# Sequence changes in a nanobody designed against a CopG family protein

The target was a ribbon-helix-helix protein of the CopG family from Chloroflexota, with the sequence: MKTTTITKSIRLSPDESQELARLSEHHAQSESALMKKWIQDGIRKEKLELALQAYQQRKVDLRTGAIMAGVSFNQFIQEVEAHNIVILDDQGFLERLAMLADAFQNERLRAAVQKMMAAEQSA

The starting nanobody was: QVQLVETGGGSVQAGDSLTLSCAASERTDSFLLIGWYRQVPGKEREPVAALITFLDSLNYADSVEGRFTISRDNAKNTMYLRMSSLKPEDTAVYYCAADRGTSRSKEIDYWGQGTQVTVSS

Here is the predicted structure of the unmutated complex.
């Protein structure tokens, strides 16, 4: 089995070290196992927050957001809904925008809608 | 279910101004599109003005460009159509519309019941 790991070293304050020891005993887990879990949890949380923010700002679609968050497509949808972020139905809503662009003869809006449709297909 | 209620319609003379209001039962900052449509008896409902909120895209029909202004006040959950320099051909039933982007339909998500605007010579 080929396993690649990298050791990282950090300095803890006396207070931080004391809390780690207390929580290690509380959870019945080694200090290193607990720290690794917290690092993994922190990374997962940060990736989700960045992905949700990017989706809310309409910088990425749902598929790209799920990749950024490191979760499944369905899990990402659940998180978006749990954070009260509106989900774009790329087929229905984008088609309605395209119809409006035609009705108003607005070429700038048409170009923006076409760009959004292309971005969803390429992800 | 979003409910939209138009107010502010009425009878005015050509050249007058009138502001229509559309109160929403839900937060208007959740709408990706807000719009105003109008319908003359015997004709199809036509778009008058629309705001695509996340693009800041303002759109007006050629016939109302420069005379009408669409806006919203999210604190009051209300959308507006300010109509100035009104003409007899602006006489119609005006409908507000809103879309949250959650339906697969080709139809706008929500419509009001309409308010009559009548412009006399």
């Amino acid at each position: 089995m080929k396993t690649t790991t990298i050791t990282k070293s950090i300095r803890l304050s006396p207070d931080e070290s004391q809390e780690l020891a207390r929580l290690s005993e509380h959870h019945a887990q080694s200090e290193s196992a607990l720290m690794k879990k917290w690092i993994q949890d922190g990374i997962r949380k940060e990736k989700l927050e960045l992905a949700l923010q990017a989706y809310q700002q309409r910088k990425v679609d749902l598929r790209t957001g799920a990749i950024m968050a490191g979760v499944s497509f369905n899990q990402f949808i659940q998180e978006v809904e749990a954070h009260n972020i509106v989900i774009l139905d790329d087929q229905g809503f984008l088609e309605r925008l395209a119809m409006l662009a035609d009705a108003f003869q607005n070429e700038r809006l048409r170009a923006a809608v076409q760009k959004m449709m292309a971005a969803e297909q390429s992800a | 279910q979003v409910q939209l209620v138009e107010t502010g319609g009425g009878s005015v003379q050509a050249g007058d101004s009138l502001t229509l209001s559309c109160a929403a039962s839900e937060r208007t900052d959740s709408f990706l599109l807000i719009g105003w449509y109008r319908q003359v008896p015997g004709k199809e409902r036509e778009p008058v003005a629309a705001l695509i909120t996340f693009l800041d895209s303002l759109n007006y029909a050629d016939s109302v460009e420069g005379r009408f202004t669409i806006s919203r006040d999210n604190a009051k959950n209300t959308m507006y159509l300010r109509m100035s320099s009104l003409k007899p051909e602006d006489t119609a039933v005006y409908y507000c519309a809103a879309d949250r982007g959650t339906s697969r339909s080709k139809e706008i998500d929500y419509w009001g019941q309409g308010t009559q605007v009548t412009v006399s010579s």

The starting site centered on a hydrophobic patch of the target's helices, including Phe93, Leu97, Leu100, Phe104 and Leu109, bordered by the charged Asp89, Glu95 and Arg96. All three binding loops of the nanobody (CDR1 to CDR3) reached it, as did framework residue Pro47. Numbering is sequential along each chain rather than by an antibody scheme.

All structures and outcomes were inferred from computer prediction, not measured. Each trial modified the template, the best design up to that point.

## 1. Positions 99 and 101

The binder's CDR3 received phenylalanine in place of Asp99 and aspartate in place of Gly101. Asp99 had packed on target Phe93 and formed a salt bridge with Arg96, while Gly101 had shared a backbone hydrogen bond with target Asp89.

Once these changes were in the sequence, predicted affinity was lower, and the template stayed. No reliable pose emerged. Losing the salt bridge may have hurt, as may placing a negative charge beside Asp89.

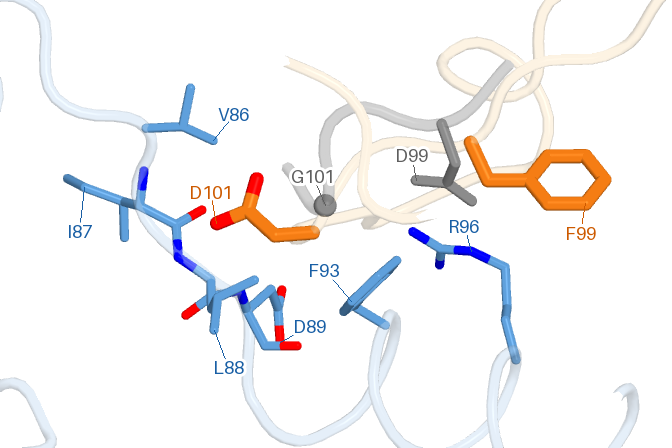
Phenylalanine for Asp99 and aspartate for Gly101, overlaid on the earlier pose near target Asp89, Phe93 and Arg96, with old side chains gray, new ones orange and target residues blue. Only one of the repeated predictions is pictured each time, with dashes for its possible hydrogen bonds; the text follows the consensus of the predictions, so the two can differ.

## 2. Positions 57 and 99

Threonine was put in place of Ser57, a CDR2 residue that grazed target Asn106 and Leu109, and valine in place of Asp99, the partner of target Arg96.

The predicted binding outlook was negative, and neither change was kept. The binder again lacked a dependable placement. Valine, like phenylalanine, cannot pair with arginine, suggesting that this pose relied on the aspartate's charge.

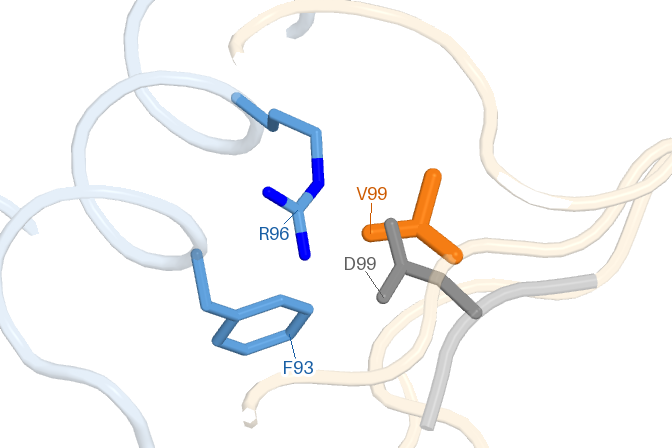
Valine for Asp99, overlaid on the earlier pose beside target Phe93 and Arg96.

## 3. Positions 59, 99 and 105

The binder took arginine in place of Asn59, tyrosine in place of Asp99 and glutamate in place of Ser105. Asn59, in CDR2, had packed on target Phe104 and hydrogen-bonded to Asn106. Asp99 and Ser105 had both engaged target Arg96, the serine through a backbone hydrogen bond.

Bearing these substitutions, the binder was predicted to bind much less strongly, and the template stood. The pose was uncertain. Disturbing polar anchors on both sides of the patch could explain the larger drop.

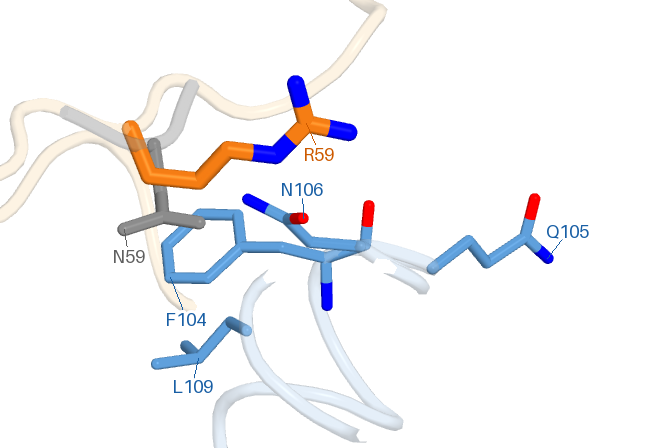
Arginine for Asn59, overlaid on the earlier pose near target Phe104, Gln105, Asn106 and Leu109.

## 4. Positions 29 and 108

Phenylalanine went in place of Asp29, which had no stable target contact from CDR1, and leucine in place of Ile108, which brushed target Arg96 from CDR3.

The pair was expected to leave binding about as it was, and was not adopted. Phe29 packed on target Glu49 and Leu108 on Arg96, but binder Gly101 lost its bond to Asp89. These peripheral gains and the loss may have canceled.

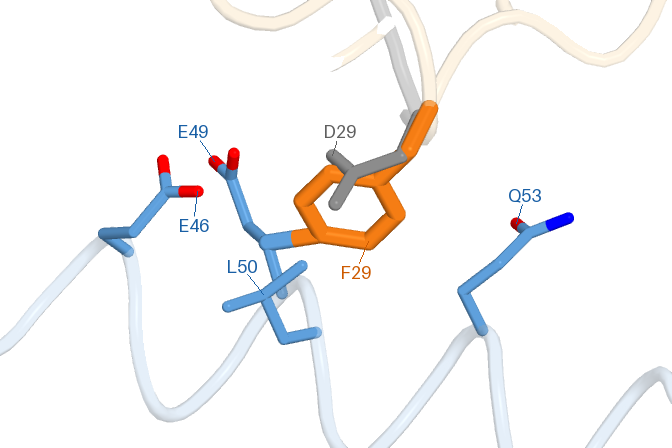
Phenylalanine for Asp29 near target Glu46, Glu49, Leu50 and Gln53, with the old binder overlaid on the new pose.

## 5. Positions 28, 58 and 108

The changes were isoleucine in place of Thr28, proline in place of Leu58 and leucine in place of Ile108. Thr28 in CDR1 had no persistent contact, Leu58 in CDR2 skimmed target Asn106, and Ile108 skimmed target Arg96.

The set was annotated as affinity-reducing in the prediction and was dropped. No trustworthy pose resulted. Leu108 had been tolerated in trial 4, leaving proline a plausible cause, since it restricts the backbone and removes an amide hydrogen.

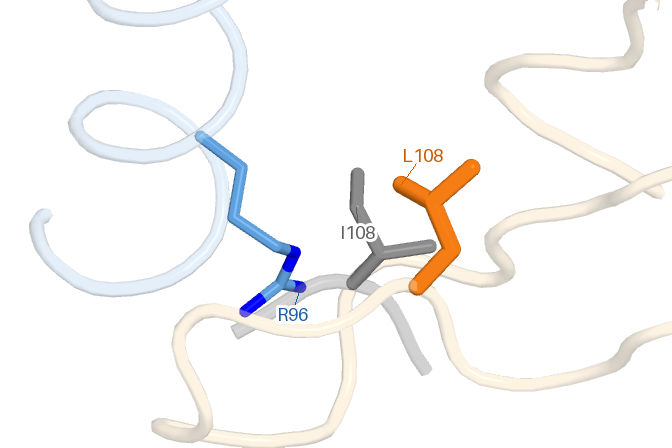
Leucine for Ile108 beside target Arg96.

## 6. Positions 54 and 104

Leucine was introduced in place of Phe54 and serine in place of Arg104. Phe54, in CDR2, had packed on target Phe93, Leu97 and Met116. Arg104, in CDR3, had formed a salt bridge with target Asp89.

With both in the sequence, predicted affinity was essentially unchanged, so the template remained. Leu54 only grazed target Phe93 and Met116, Ser104 grazed Gly92 and Arg96, and binder Pro47 gained packing on Ala103. The contacts did not readily explain why so little was lost.

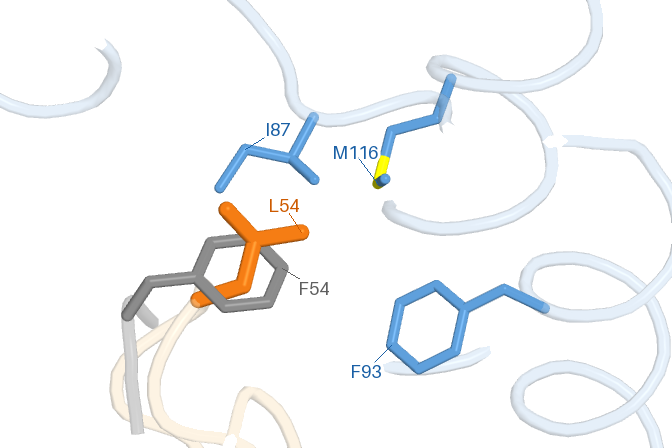
Leucine for Phe54 near target Ile87, Phe93 and Met116, with the old binder overlaid on the new pose.

## 7. Positions 32 and 53

The binder received tryptophan in place of Leu32 and isoleucine in place of Thr53. Leu32, in CDR1, had rested on target Val86, Leu88 and Phe93. Thr53, in CDR2, had made no steady contact.

The computed binding outlook was positive, and this design became the template. The pose shifted, setting Trp32 against target Phe73, Phe93, Leu97 and Leu100, and Ile53 against Asn74. Binder Phe54 gained a backbone hydrogen bond to Asn74 and packing on Ile77, and Arg104 paired with target Asp61. CDR3 gave up backbone bonds to Asp89 and Arg96. The broad indole ring probably covered the hydrophobic patch better than leucine, although neither change was tested alone.

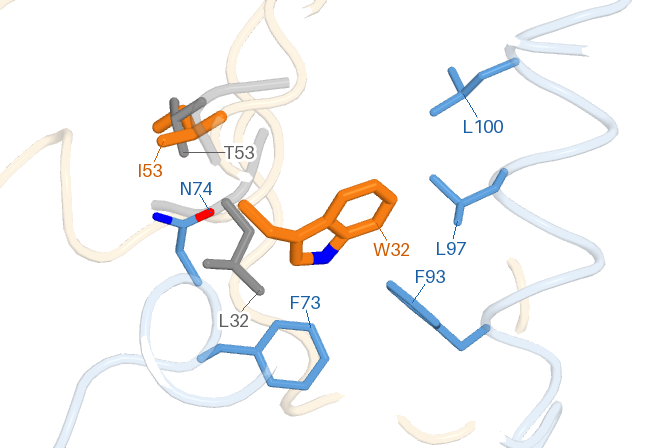
Tryptophan for Leu32 and isoleucine for Thr53 among target Phe73, Asn74, Phe93, Leu97 and Leu100, with the old binder overlaid on the new pose.

## 8. Positions 105 and 109

CDR3 took arginine in place of Ser105 and glutamate in place of Asp109. In the template, both old residues lay only lightly against target Arg96.

Bearing these substitutions, the binder was modelled to bind with similar strength, and they were not retained. Arg105 still just reached Arg96, and Glu109 made no lasting contact. Both side chains apparently sat too far out to matter much.

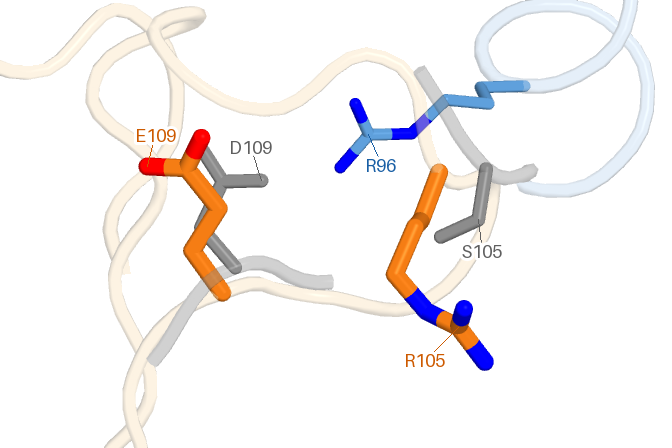
Arginine for Ser105 and glutamate for Asp109 near target Arg96.

## 9. Positions 53 and 54

Phenylalanine was put in place of Ile53, which packed on target Asn74, and tryptophan in place of Phe54. The latter had a backbone bond to Asn74 and packed on target Ile77, Gln78, Phe93 and Leu97.

These changes were expected to weaken binding, and the template was kept. Trp54 preserved the old contacts, reached target Met116 and hydrogen-bonded to Glu81. However, Phe53 hardly met Asn74, and binder Ile52 left Leu97. Adjacent larger rings may have unseated CDR2 despite the added contacts.

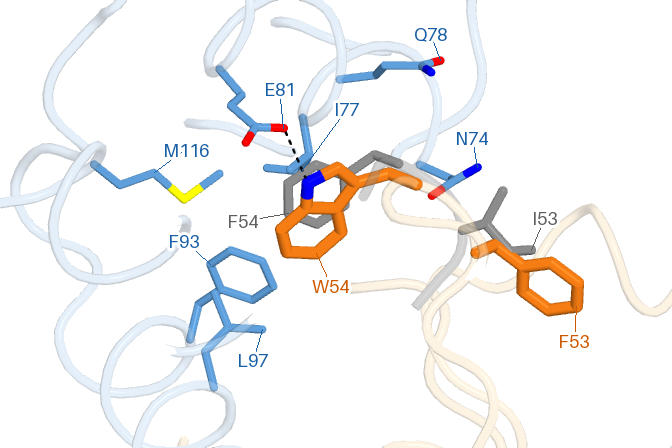
Phenylalanine for Ile53 and tryptophan for Phe54 near target Asn74, Ile77, Gln78, Glu81, Phe93, Leu97 and Met116.

## 10. Positions 30 and 54

Asparagine went in place of Ser30, which brushed target Ser72 from CDR1, and lysine in place of Phe54, which lay on target Ile77, Gln78, Phe93 and Leu97.

The predicted annotation was strongly affinity-reducing, and the pair was discarded. The binder found no convincing pose. Lysine was the likelier cause, as it would bring a charge into largely nonpolar surroundings.

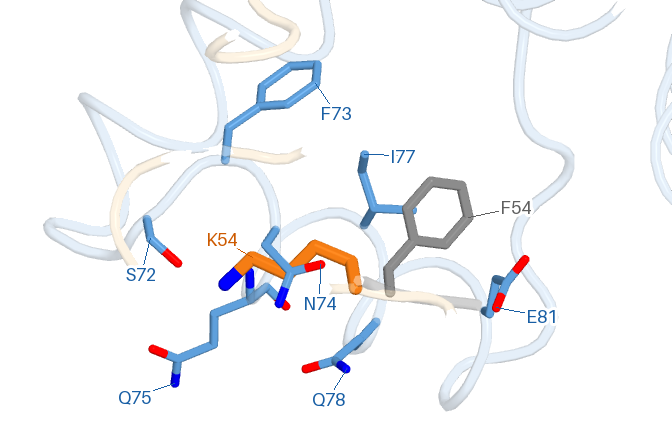
Lysine for Phe54, overlaid on the earlier pose near target Asn74, Ile77, Gln78 and Glu81.

## 11. Positions 100 and 106

CDR3 received proline in place of Arg100 and tyrosine in place of Lys106. Arg100 had grazed target Phe73. Lys106 had packed on target Glu95 and Arg96, forming a salt bridge with the glutamate.

Once these were in the sequence, predicted affinity was higher, and both entered the template. Pro100 remained marginal. Tyr106 hydrogen-bonded to Glu95 and packed on Glu95, Arg96 and Met99, while binder Asp29 gained a backbone bond to target Asn74. Tyrosine probably helped by adding a flat packing surface while keeping a polar tip.

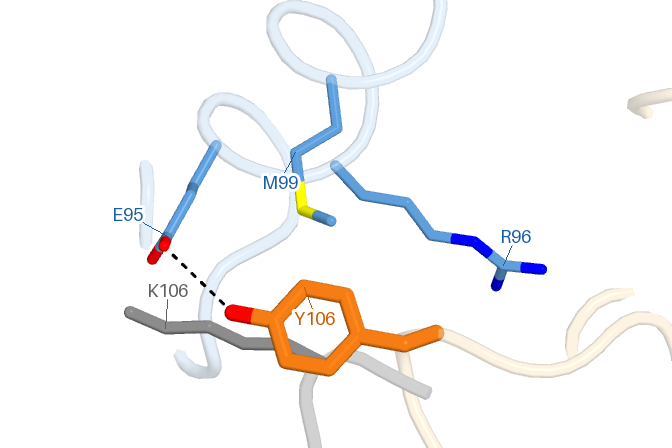
Tyrosine for Lys106 beside target Glu95, Arg96 and Met99.

## 12. Positions 29, 33 and 103

The changes were arginine in place of Asp29, arginine in place of Leu33 and alanine in place of Ser103. Asp29 and Ser103 had made backbone hydrogen bonds to target Asn74 and Arg63, respectively. Leu33, in CDR1, had packed on target Leu100.

The modelled binding outlook was sharply negative, and the template stayed. Arg33 still met Leu100 but lay close to target Arg96, where like charges would repel. Arg29 and Ala103 lost the backbone bonds, and binder Gly101 also released Arg63, so several losses probably combined.

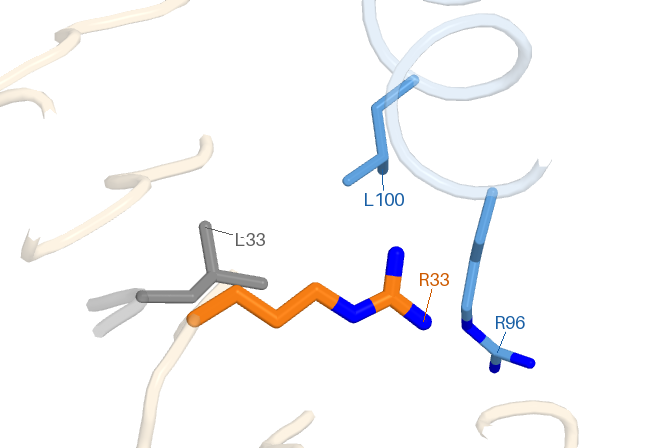
Arginine for Leu33 near target Arg96 and Leu100.

## 13. Positions 50 and 53

CDR2 took glycine in place of Ala50, which packed on target Phe104, and asparagine in place of Ile53, which packed on target Asn74.

Bearing this pair, the binder was predicted to bind far less strongly, and it was set aside. Both new residues made only glancing contact, binder Ile52 lost target Leu100, and Tyr106 lost its bond to Glu95. Removing nonpolar surface at both positions probably loosened the fit.

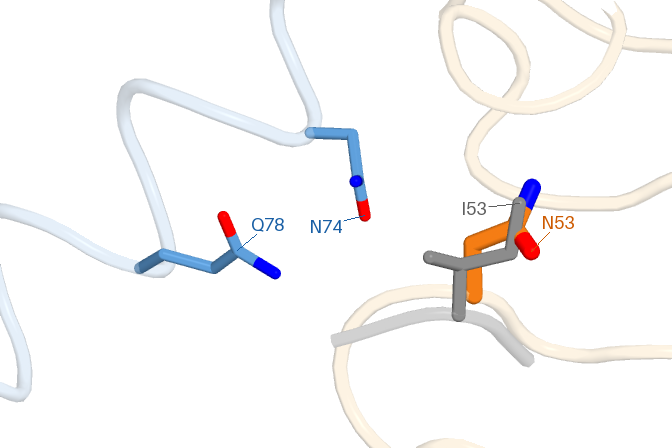
Asparagine for Ile53 near target Asn74 and Gln78.

## 14. Positions 29, 33 and 55

Glycine was introduced in place of Asp29, glutamate in place of Leu33 and tyrosine in place of Leu55 in CDR2. The old residues had contacted target Asn74, Leu100 and Met116, respectively.

The set was expected to weaken binding greatly and was not carried forward. Gly29 kept the backbone bond, and Tyr55 moved to target Arg108 and Ala112. Glu33 formed a salt bridge with target Arg96, while binder Asp99 lost its own. With trial 12, this suggested that either charge was costly beside Leu100, though accompanying changes clouded both results.

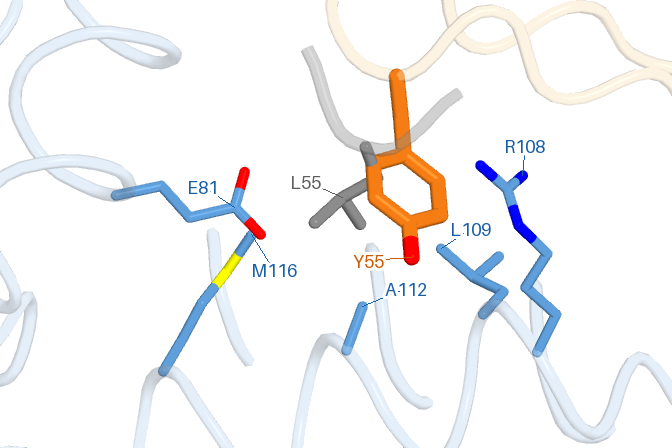
Tyrosine for Leu55 near target Glu81, Arg108, Leu109, Ala112 and Met116.

## 15. Positions 30, 100 and 105

The binder received asparagine in place of Ser30, arginine in place of Pro100 and asparagine in place of Ser105. Ser30 had grazed target Ser72 and Asn74, Pro100 had grazed Phe73, and Ser105 had made a backbone bond to Arg96.

The prediction annotated these changes as affinity-enhancing, and they formed the new template. Asn30 packed on Ser72, while Arg100 and Asn105 made only light contact. Binder Tyr106 exchanged its Glu95 bond for one to the backbone of target Asp90 and gained packing on Phe73 and Gln91. This reseating may have outweighed the loss of the salt bridge between binder Asp99 and Arg96.

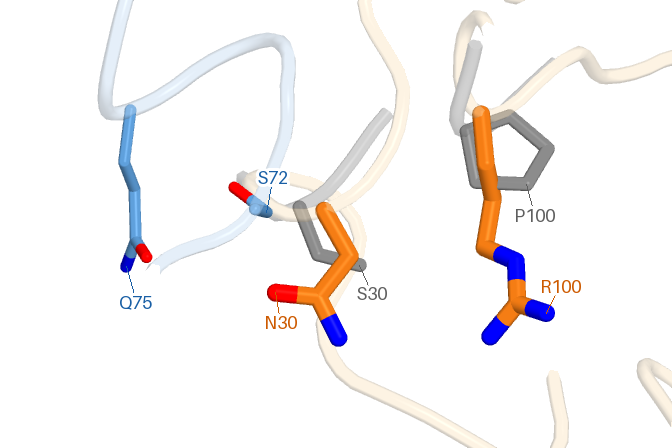
Asparagine for Ser30 and arginine for Pro100, with target Ser72 and Gln75.

## 16. Positions 30 and 106

Serine went in place of Asn30, which packed on target Ser72, and lysine in place of Tyr106. The tyrosine had lain among target Arg63, Phe73, Gln91, Gly92, Phe93 and Arg96, hydrogen-bonding to Asp90 and Arg96.

With these reversions in the sequence, predicted affinity was much lower, and the template held. Ser30 had no stable contact, and Lys106 returned to its salt bridge with target Glu95. That ion pair seemed a poor substitute for the ring's extensive packing.

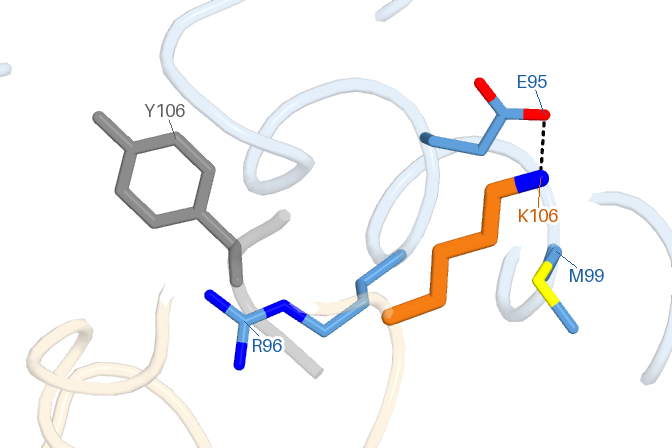
Lysine for Tyr106 near target Glu95, Arg96 and Met99, with the old binder overlaid on the new pose.

## 17. Positions 29, 102 and 108

The changes were serine in place of Asp29, leucine in place of Thr102 and alanine in place of Ile108. Asp29 had its backbone bond to target Asn74, while the CDR3 residues brushed target Arg63 and Arg96, respectively.

The predicted binding outlook was strongly negative, and none was kept. Ser29 lost the bond, Leu102 stayed marginal and Ala108 lost touch. Binder Leu58 and Ser103 also released target Asn106 and Arg63. The drop may have reflected subtle loop rearrangement more than any single side chain.

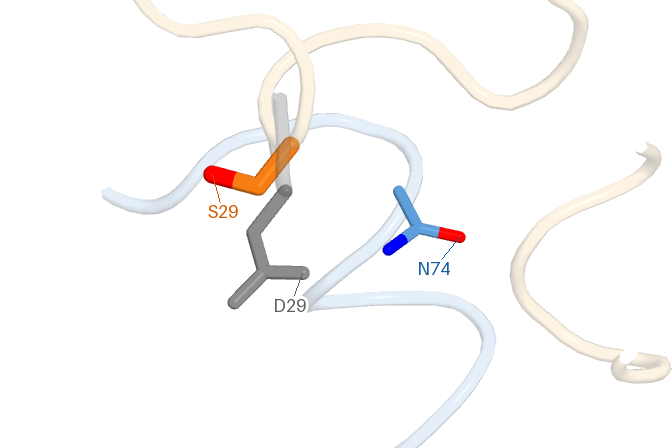
Serine for Asp29 beside target Asn74.

## 18. Positions 32 and 53

Tyrosine was put in place of Trp32 and asparagine in place of Ile53. Trp32 had packed on target Phe73, Asn74, Phe93, Arg96, Leu97 and Leu100, and Ile53 on Asn74.

Bearing these substitutions, the binder was computed to bind less strongly, and the template was retained. Tyr32 did not reach Arg96 or Leu100, Asn53 scarcely met Asn74, and binder Ile52 lost Leu100. The smaller ring probably covered less of the patch, but Asn53, also present in trial 13, may have contributed.

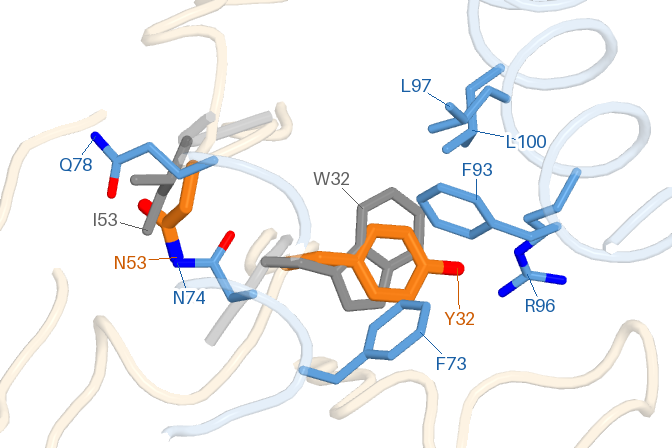
Tyrosine for Trp32 and asparagine for Ile53 among target Phe73, Asn74, Phe93, Arg96, Leu97 and Leu100.

## The resulting design

The best design came from trial 15 and differed from the start by Asn30, Trp32, Ile53, Asn105 and Tyr106. It was predicted to bind far better than the starting nanobody, with a confidently modelled interface.

Its sequence was: QVQLVETGGGSVQAGDSLTLSCAASERTDNFWLIGWYRQVPGKEREPVAALIIFLDSLNYADSVEGRFTISRDNAKNTMYLRMSSLKPEDTAVYYCAADRGTSRNYEIDYWGQGTQVTVSS

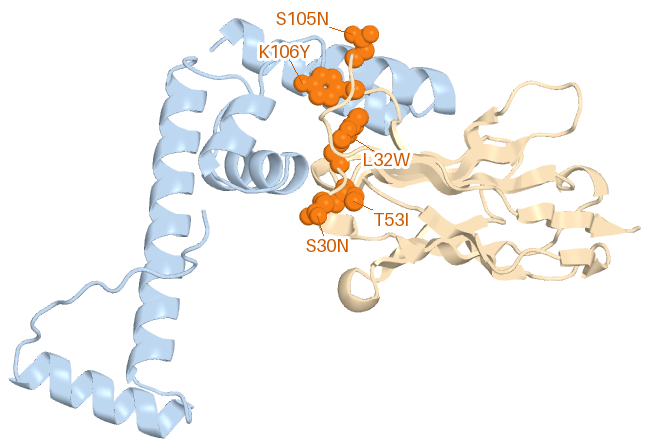
The final complex, with the target pale blue, the binder pale orange and side chains that differ from the start shown as orange spheres.

## What the predictions favored

The predictions favored large aromatics at the center of the interface: binder Trp32 across target Phe73, Phe93, Leu97 and Leu100, and binder Tyr106 between Phe73, Arg96 and the loop around Gln91. Nonpolar binder residues completed the cover, with Leu33 and Ile52 on target Leu100, Pro47 and Ala50 on Phe104, Ile53 on Asn74, Phe54 on Ile77 and Phe93, and Leu55 on Met116.

At the rim, the favored design hydrogen-bonded to target Asn74 through binder Asp29, to Asn106 through Leu58 and Asn59, and to Arg63 through Gly101 and Ser103, mostly by way of the backbone. Binder Asp99 appeared important in the starting pose, though its salt bridge was absent at the end.

Disfavored designs carried charges at binder positions 33 or 54, enlarged 53 and 54 together, reduced the side chains at 32, 50 or 53, or put lysine back at 106. Because changes always came in groups, these preferences remain inferences, but close hydrophobic and aromatic packing generally fared better in the predictions than added salt bridges.